The binder, an antibody Fv, covered a helical face of the bacterial plasmid maintenance system killer protein, along with the target's nearby N-terminal segment. All structures and binding effects described here were computed, and none was measured.

Target sequence: MIVSFNGKIVKDIWETNSSKSLPKELWIRSKALLTIMHSTSELNDLKIKGESPNIRLHKLKGDRKKYWSVTIKLPWAITFQFRNGEFSQVKIENYHRG

Starting binder: VH: EVQLVESGAEVKKPGSSVKVSCKASGDADEVVYISWVRQAPGQGLEWMGGIMPVVDHKNYAQKFQGRVTITADESTSTAYMELSSLRSEDTAVYYCARVQFLTRLGRPLIDFMDVWGQGTTVTVSS VL: QSALTQPASVSGSLGQSVTISCTGSSSNIGGGRYVSWYQQHPGKAPNLMIYDTDRASGVSNRFSGSKSGNTASLTISGLQAEDEADYYCSSSPSASNWVFGGGTKLTVL

Predicted complex (target, then binder):
């Protein structure tokens, strides 16, 4: 379940299904991924559930080692922290792999 | 507005397969999830499964696992439900429906089927 | 089988009120899962009436939904002839796994 957002893009997609900063072709896909995240309490459900070939769940490194990422469509990703079945600090961002 | 239009009625023999289509029109870009629900004559509604097309995320009711395949073609805004190894008890009207999700941070999902196709009658007889 | 139990039929006279029950368990309705209600006229697709306790767009305020314990209820006030239909409750035990009640035939006398 999602319990908090970080930034305007994800909040606009969540609340209005739109964003001025995210390409329009990614709005529905972003909403779909957020809906899957909200409906699960298990992080591994993002790796296996639905057998989606484009969801690349991975943990971030360095200063962001407490964060995870799933790909919307490169270079756009959803980043978040996960603890006790809850997704927090959920953010849609333009993400460089590393 | 979103509209869902299903393919025409079908008559099938036992042991065969049927594939029903569901085309979204109007604001089709607002369709996140398509669900499939059937209704046998004089019976209630029975959920079969569904798909989030943009991420190819599929769910199947346990009763239909192994016999139902749900797919989508984003380029035509069309979802498909294929039921194999047909039996006489599969005679039913098959509906597609758009699922809407209402969400609040820290609360369970509210989900409901707000737009329905007209239904596709499938008759299985020898 | 349906995990949601509805009466097979209910009836009421023009202008009166009826209530259709939908009883589940602590694993669904009693556990905080939301219920939606659908109306179906003969030969037609179902039509969304209520999700949780809110009316769908264009639905008359004569229709209301409520929930208490393991039971959700649909109340139709000021019964009209066109209210004669089948009514289904639905709940999702998980976000992608719907269950329907067995349906209730409403007869308007």
């Amino acid at each position: 379940m999602i319990v908090s957002f970080n930034g305007k893009i994800v909040k606009d997609i969540w609340e209005t299904n739109s964003s001025k900063s995210l390409p329009k072709e990614l709005w529905i896909r972003s909403k779909a991924l957020l809906t899957i995240m909200h409906s699960t309490s298990e992080l591994n459900d993002l790796k296996i559930k639905g057998e989606s070939p484009n969801i690349r769940l991975h943990k971030l490194k360095g200063d962001r080692k407490k964060y995870w990422s799933v790909t919307i469509k490169l270079p756009w990703a959803i980043t978040f922290q996960f603890r006790n079945g809850e997704f927090s600090q959920v953010k849609i961002e333009n993400y460089h792999r590393g | 507005e979103v509209q869902l239009v299903e393919s025409g009625a079908e008559v099938k023999k036992p042991g065969s397969s049927v594939k029903v289509s569901c085309k979204a029109s109007g604001d089709a870009d607002e369709v996140v999830y398509i669900s499939w629900v059937r209704q046998a004559p004089g019976q209630g509604l029975e959920w079969m499964g569904g798909i989030m097309p943009v991420v190819d995320h599929k769910n199947y009711a346990q009763k239909f696992q192994g016999r139902v395949t749900i797919t989508a073609d984003e380029s035509t805004s069309t979802a498909y439900m294929e039921l194999s190894s047909l039996r006489s008890e599969d005679t039913a009207v098959y509906y597609c429906a758009r699922v809407q999700f209402l969400t609040r941070l820290g609360r369970p999902l509210i989900d409901f089927m707000d737009v329905w196709g007209q239904g596709t009658t499938v008759t299985v007889s020898s | 089988q349906s995990a949601l139990t509805q009466p097979a039929s209910v009836s009421g006279s023009l202008g009166q009120s009826v209530t259709i029950s939908c009883t589940g368990s602590s694993s669904n309705i009693g556990g905080g899962r939301y219920v939606s209600w659908y109306q179906q006229h003969p030969g037609k697709a179902p039509n969304l009436m209520i999700y949780d306790t809110d009316r769908a767009s264009g639905v008359s305020n004569r229709f209301s939904g409520s929930k208490s314990g393991n039971t959700a209820s649909l109340t139709i006030s000021g019964l009209q002839a066109e209210d004669e239909a089948d009514y289904y409750c639905s709940s999702s035990p998980s976000a992608s796994n719907w269950v329907f009640g067995g349906g209730t035939k409403l007869t308007v006398l």

Binder residues are marked HC (heavy chain) or LC (light chain) and numbered sequentially along each chain, without an antibody numbering scheme. Residues with no chain label belong to the target. In the starting model, CDR-H2 lay along the helix from Ile28 to Ile36, CDR-H3 reached Trp14, Thr35, His38 and the N-terminal segment, and CDR-L3 met Ser39. Each mutant was made from, and compared with, the incumbent, the best design up to that point.

With HC Leu105Gly in CDR-H3, the predicted interaction was undisturbed, and the starting design remained the incumbent. The leucine had rested against Ile2, Val3 and Phe5, whereas glycine kept no consistent contact. The backbone hydrogen bond from HC Gly106 to Ile2 also disappeared, while HC Leu109 picked up Trp14. The contacts did not explain why so much could be lost at no apparent cost.

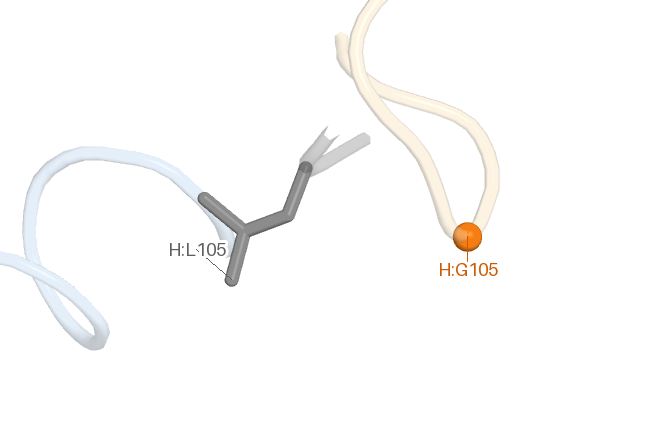
HC Leu105Gly with the old binder overlaid on the new pose, the old residue in gray and the new in orange; target residues, blue in close-ups, are too distant to appear here. Only one of the repeated predictions is pictured each time, with dashes for its possible hydrogen bonds; the description keeps to bonds found in a majority of the models.

Binding to the target after HC Gly106Arg was computed to be unchanged. The glycine's backbone hydrogen bond with Ile2 gave way to packing of the arginine against Val3. This part of CDR-H3 apparently had room for a long side chain, and one interaction may have offset the other.

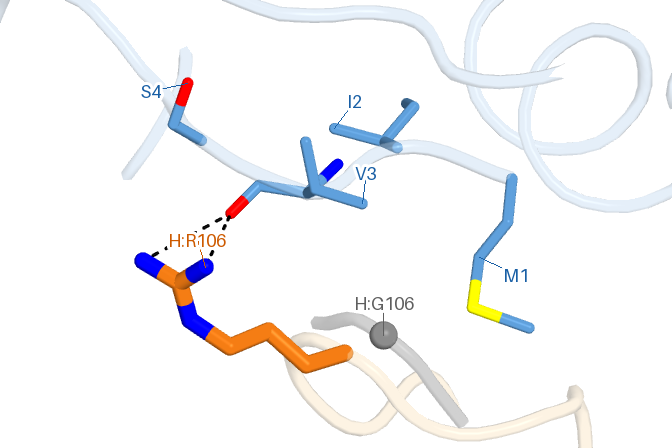
HC Gly106Arg beside target Met1, Ile2, Val3 and Ser4.

When the binder carried HC Val54Glu, its predicted affinity held steady. Like valine, the glutamate at this CDR-H2 position lay against Ile28 and Arg29 and hydrogen-bonded to Arg29 through its backbone. Elsewhere, HC Leu105 gained Ser4. An acid beside an arginine might suggest a salt bridge, but none appeared in the model.

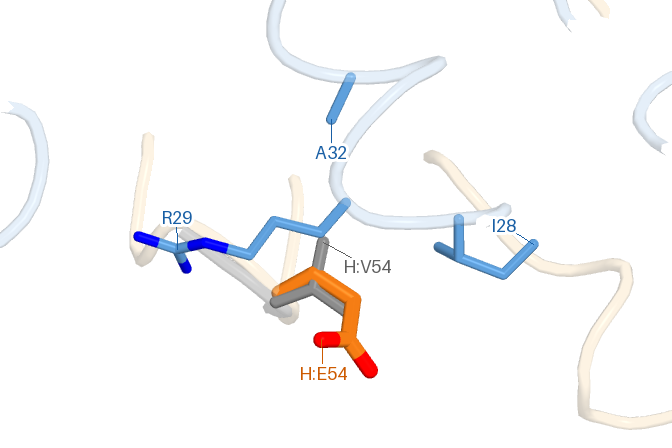
HC Val54Glu with target Ile28, Arg29 and Ala32.

The complex between the target and the HC Arg107Trp mutant was modelled to be about as tight as the incumbent's. This CDR-H3 residue made a backbone hydrogen bond to His38 before and after the substitution. A main-chain bond can survive very different side chains, which probably allowed an aromatic ring to replace a positive charge.

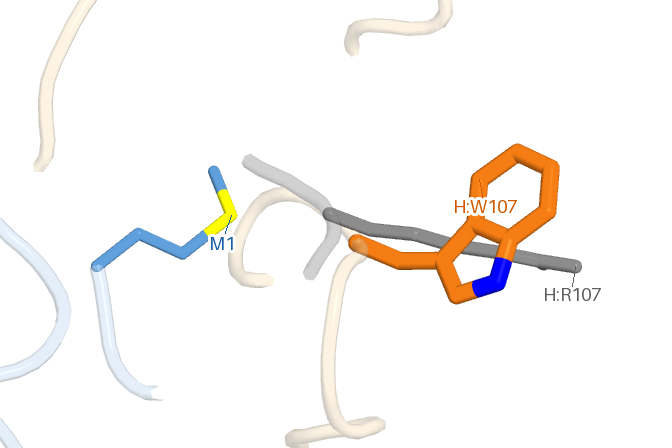
HC Arg107Trp near target Met1.

In the HC Thr103Ser mutant, the predicted interaction with the target was preserved. Threonine at this CDR-H3 position had touched Trp14 and His38, and serine retained only Trp14. Serine keeps the hydroxyl but lacks the methyl group, so that extra bulk and the His38 contact seemed to contribute little.

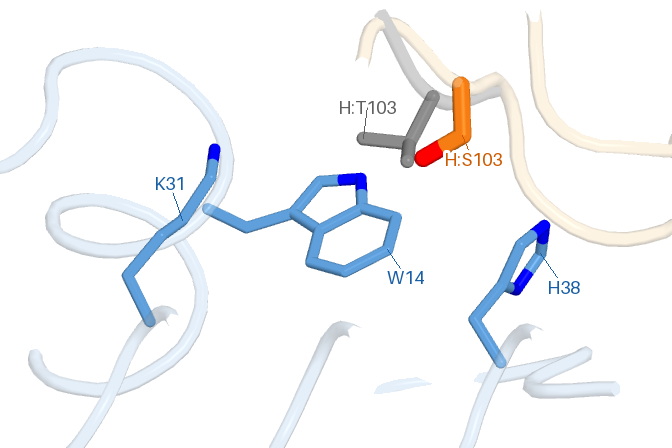
HC Thr103Ser among target Trp14, Lys31 and His38.

In the case of HC Val55Glu, predicted affinity decreased sharply. The CDR-H2 valine had nestled against Arg29, Ala32 and Leu33, but with glutamate the binder could not be placed reliably on the target. A plausible cause was the cost of stripping water from a carboxylate at a largely nonpolar patch. The same substitution had been tolerated just one residue earlier in the loop.

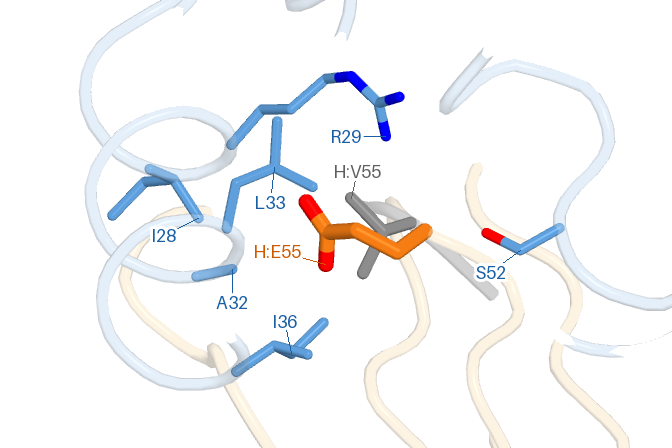
HC Val55Glu with target Ile28, Arg29, Ala32, Leu33, Ile36 and Ser52.

Owing to HC Met52Gln, also in CDR-H2, the modelled interaction was undermined. Methionine had spanned Ala32, Thr35 and Ile36, while glutamine held only Ile36. The side chains are similar in length, which suggested that the polar amide was a poorer match than the thioether for the methyl-rich side of this helix.

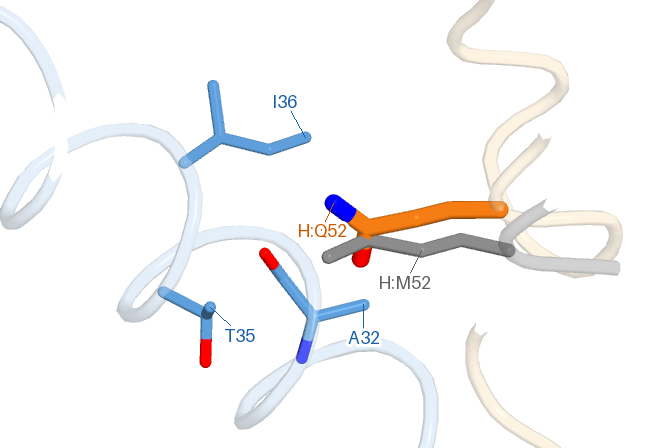
HC Met52Gln facing target Ala32, Thr35 and Ile36.

Binding after HC Arg107Gln was unchanged in the prediction, leaving the starting design still the incumbent. The backbone hydrogen bond to His38 persisted, as it had with tryptophan. Charged, aromatic and neutral polar residues had now performed alike here, supporting the view that this position worked through its main chain.

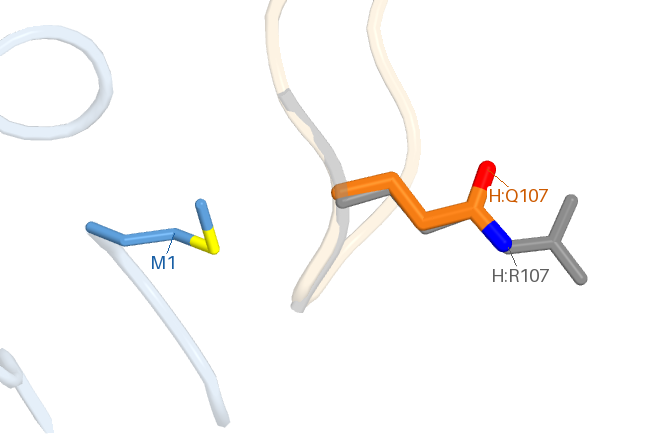
HC Arg107Gln near target Met1.

When the binder carried LC Ala95Leu, its computed affinity rose, and this mutant became the incumbent. The CDR-L3 residue leaned on Ser39 in either form, and HC Leu109 gained a contact with Thr35. The larger leucine may have filled space beside Ser39 that alanine left open, or helped CDR-H3 settle against the helix.

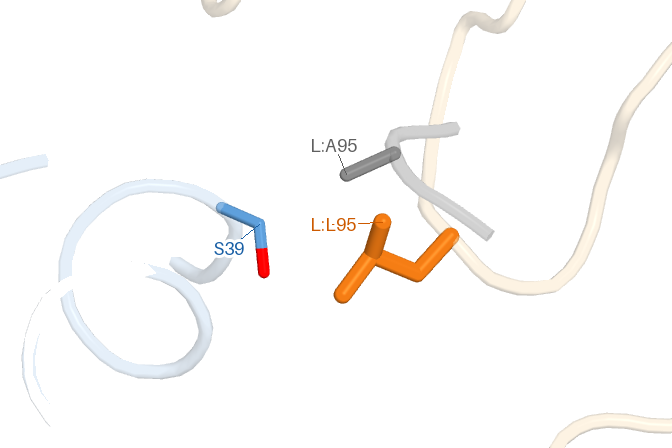
LC Ala95Leu next to target Ser39.

The complex between the target and the HC Leu109Phe mutant was predicted to be about as tight as the new incumbent's, so the substitution was not kept. In CDR-H3, phenylalanine retained the leucine's contacts with Thr35 and His38 and added Trp14. HC Thr103 also formed a hydrogen bond to the Trp14 backbone. Why these additions brought no benefit was not evident from the contacts.

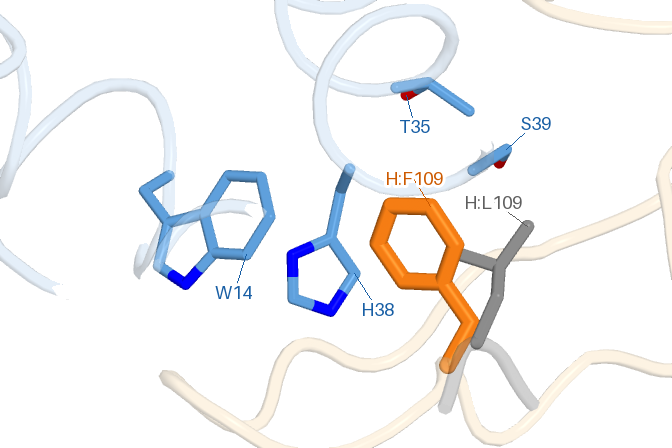
HC Leu109Phe with target Trp14, Thr35, His38 and Ser39.

In the HC Met52Phe mutant, the modelled interaction was strengthened, and the substitution joined LC Ala95Leu in the incumbent. Phenylalanine covered Ala32, Thr35 and Ile36, just as methionine had. Nearby, HC Val32 gained Ile28 and HC Val55 lost Ala32. A broad, rigid ring may have fitted the helix better than a flexible chain. Together with the glutamine result, this pointed to a preference for hydrophobic bulk at HC 52.

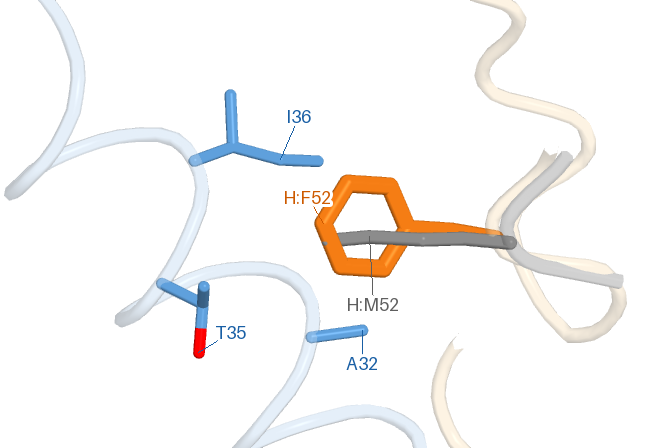
HC Met52Phe facing target Ala32, Thr35 and Ile36.

With HC Phe101Leu, expected affinity stayed put, and the incumbent kept its phenylalanine. Either side chain sat against Thr35, so an aromatic ring seemed unnecessary at this CDR-H3 position. The surrounding changes had no clear net effect: HC Thr103 gained a hydrogen bond to Lys31, HC Leu105 reached Ser4, and HC Val32 lost Ile28.

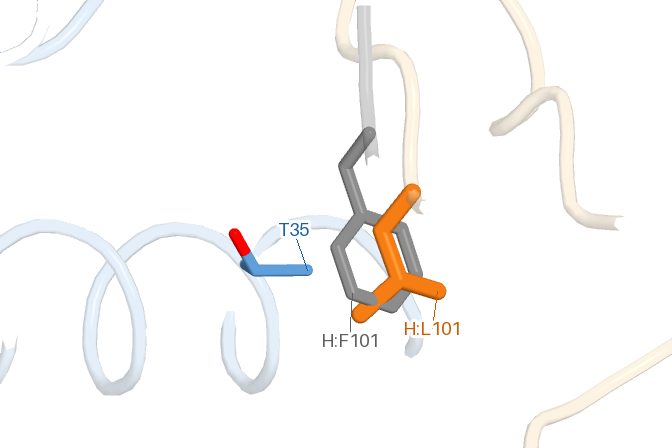
HC Phe101Leu beside target Thr35.

As a result of HC Val32Leu in CDR-H1, the predicted interaction was reinforced, and the substitution was carried forward. Valine had contacted Ile28 and Ala32. Leucine kept these and extended to Lys31, while HC Val55 regained Ala32. The added carbon probably let the side chain lie further along the helix, where the hydrocarbon stem of a lysine can serve as a nonpolar surface.

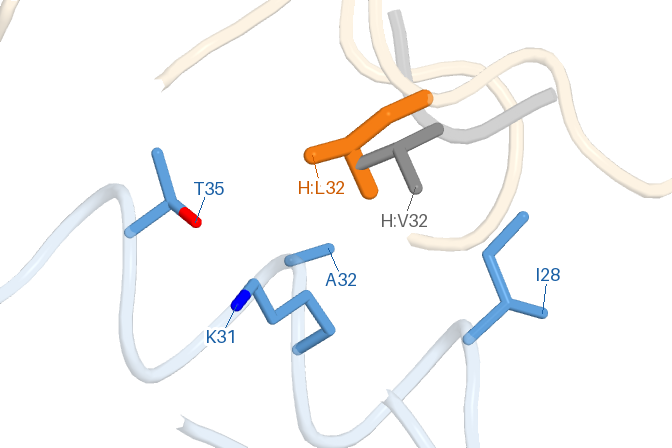
HC Val32Leu with target Ile28, Lys31, Ala32 and Thr35.

Binding after HC Leu32Trp was computed to be reduced, so leucine stayed. Its contacts with Ile28, Lys31 and Ala32 vanished, tryptophan found no lasting replacement, and HC Val55 again lost Ala32. The indole was probably too large for the space. The order of preference, with leucine above both valine and tryptophan, suggested an optimum at intermediate size.

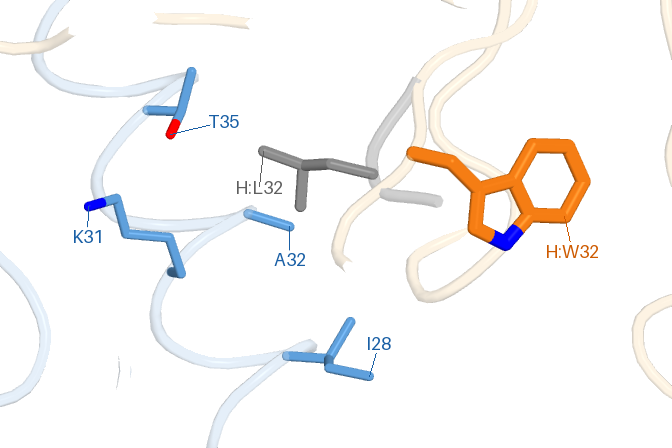
HC Leu32Trp with target Ile28, Lys31, Ala32 and Thr35.

When the binder carried HC Arg104Lys, its modelled affinity held steady, and the incumbent was retained. The CDR-H3 arginine had only grazed His38, and lysine brushed Trp14 and His38 just as lightly, while HC Thr103 gained a hydrogen bond to Trp14. Exchanging one positive side chain for another at the fringe of the interface presumably altered little.

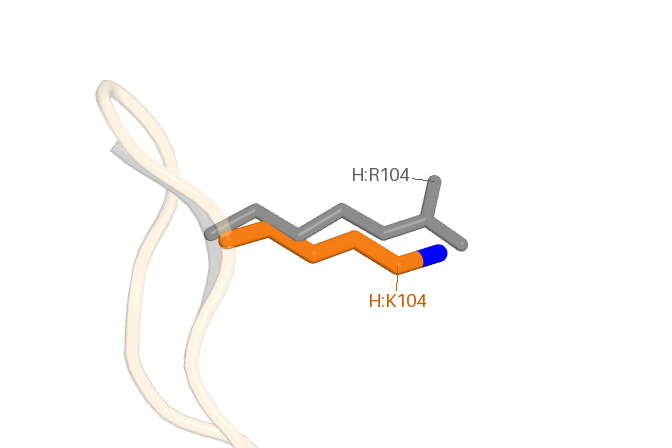
HC Arg104Lys, with no target residue near enough to be drawn.

The best design overall was HC Val32Leu + HC Met52Phe + LC Ala95Leu, which ranked far above the starting binder in predicted binding and had a confidently modelled interface.

Final binder: VH: EVQLVESGAEVKKPGSSVKVSCKASGDADEVLYISWVRQAPGQGLEWMGGIFPVVDHKNYAQKFQGRVTITADESTSTAYMELSSLRSEDTAVYYCARVQFLTRLGRPLIDFMDVWGQGTTVTVSS VL: QSALTQPASVSGSLGQSVTISCTGSSSNIGGGRYVSWYQQHPGKAPNLMIYDTDRASGVSNRFSGSKSGNTASLTISGLQAEDEADYYCSSSPSLSNWVFGGGTKLTVL

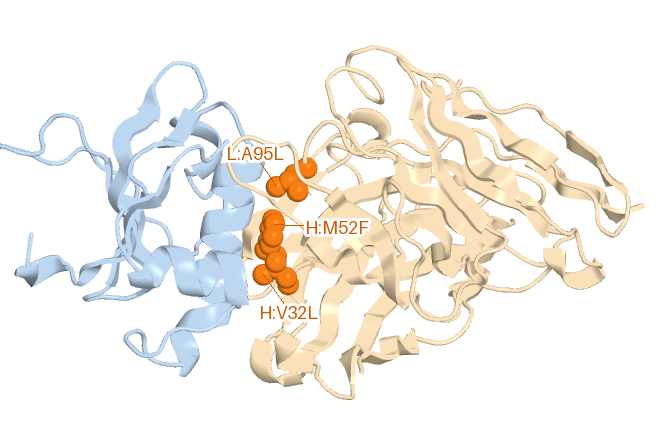
The whole final complex, with the target in pale blue, the binder in pale orange and the side chains of HC Leu32, HC Phe52 and LC Leu95 as orange spheres.

Against this target, the predictions favored well-fitted hydrophobic side chains along the helix from Ile28 to Ser39. That meant phenylalanine at HC 52 over Ala32, Thr35 and Ile36, and a medium-sized aliphatic residue, leucine, at HC 32 against Ile28, Lys31 and Ala32. It also meant keeping the nonpolar valine at HC 55 beside Arg29, Ala32 and Leu33, and choosing leucine over alanine at LC 95 beside Ser39.

HC 54 and HC 107 supplied backbone hydrogen bonds to Arg29 and His38, respectively, and accepted the side chains tried. CDR-H3 made extensive contact, yet none of its single substitutions clearly shifted predicted binding. The changes that the predictions argued against were all on the helix face: a negative charge at HC 55, a polar amide at HC 52, and a side chain as bulky as tryptophan at HC 32.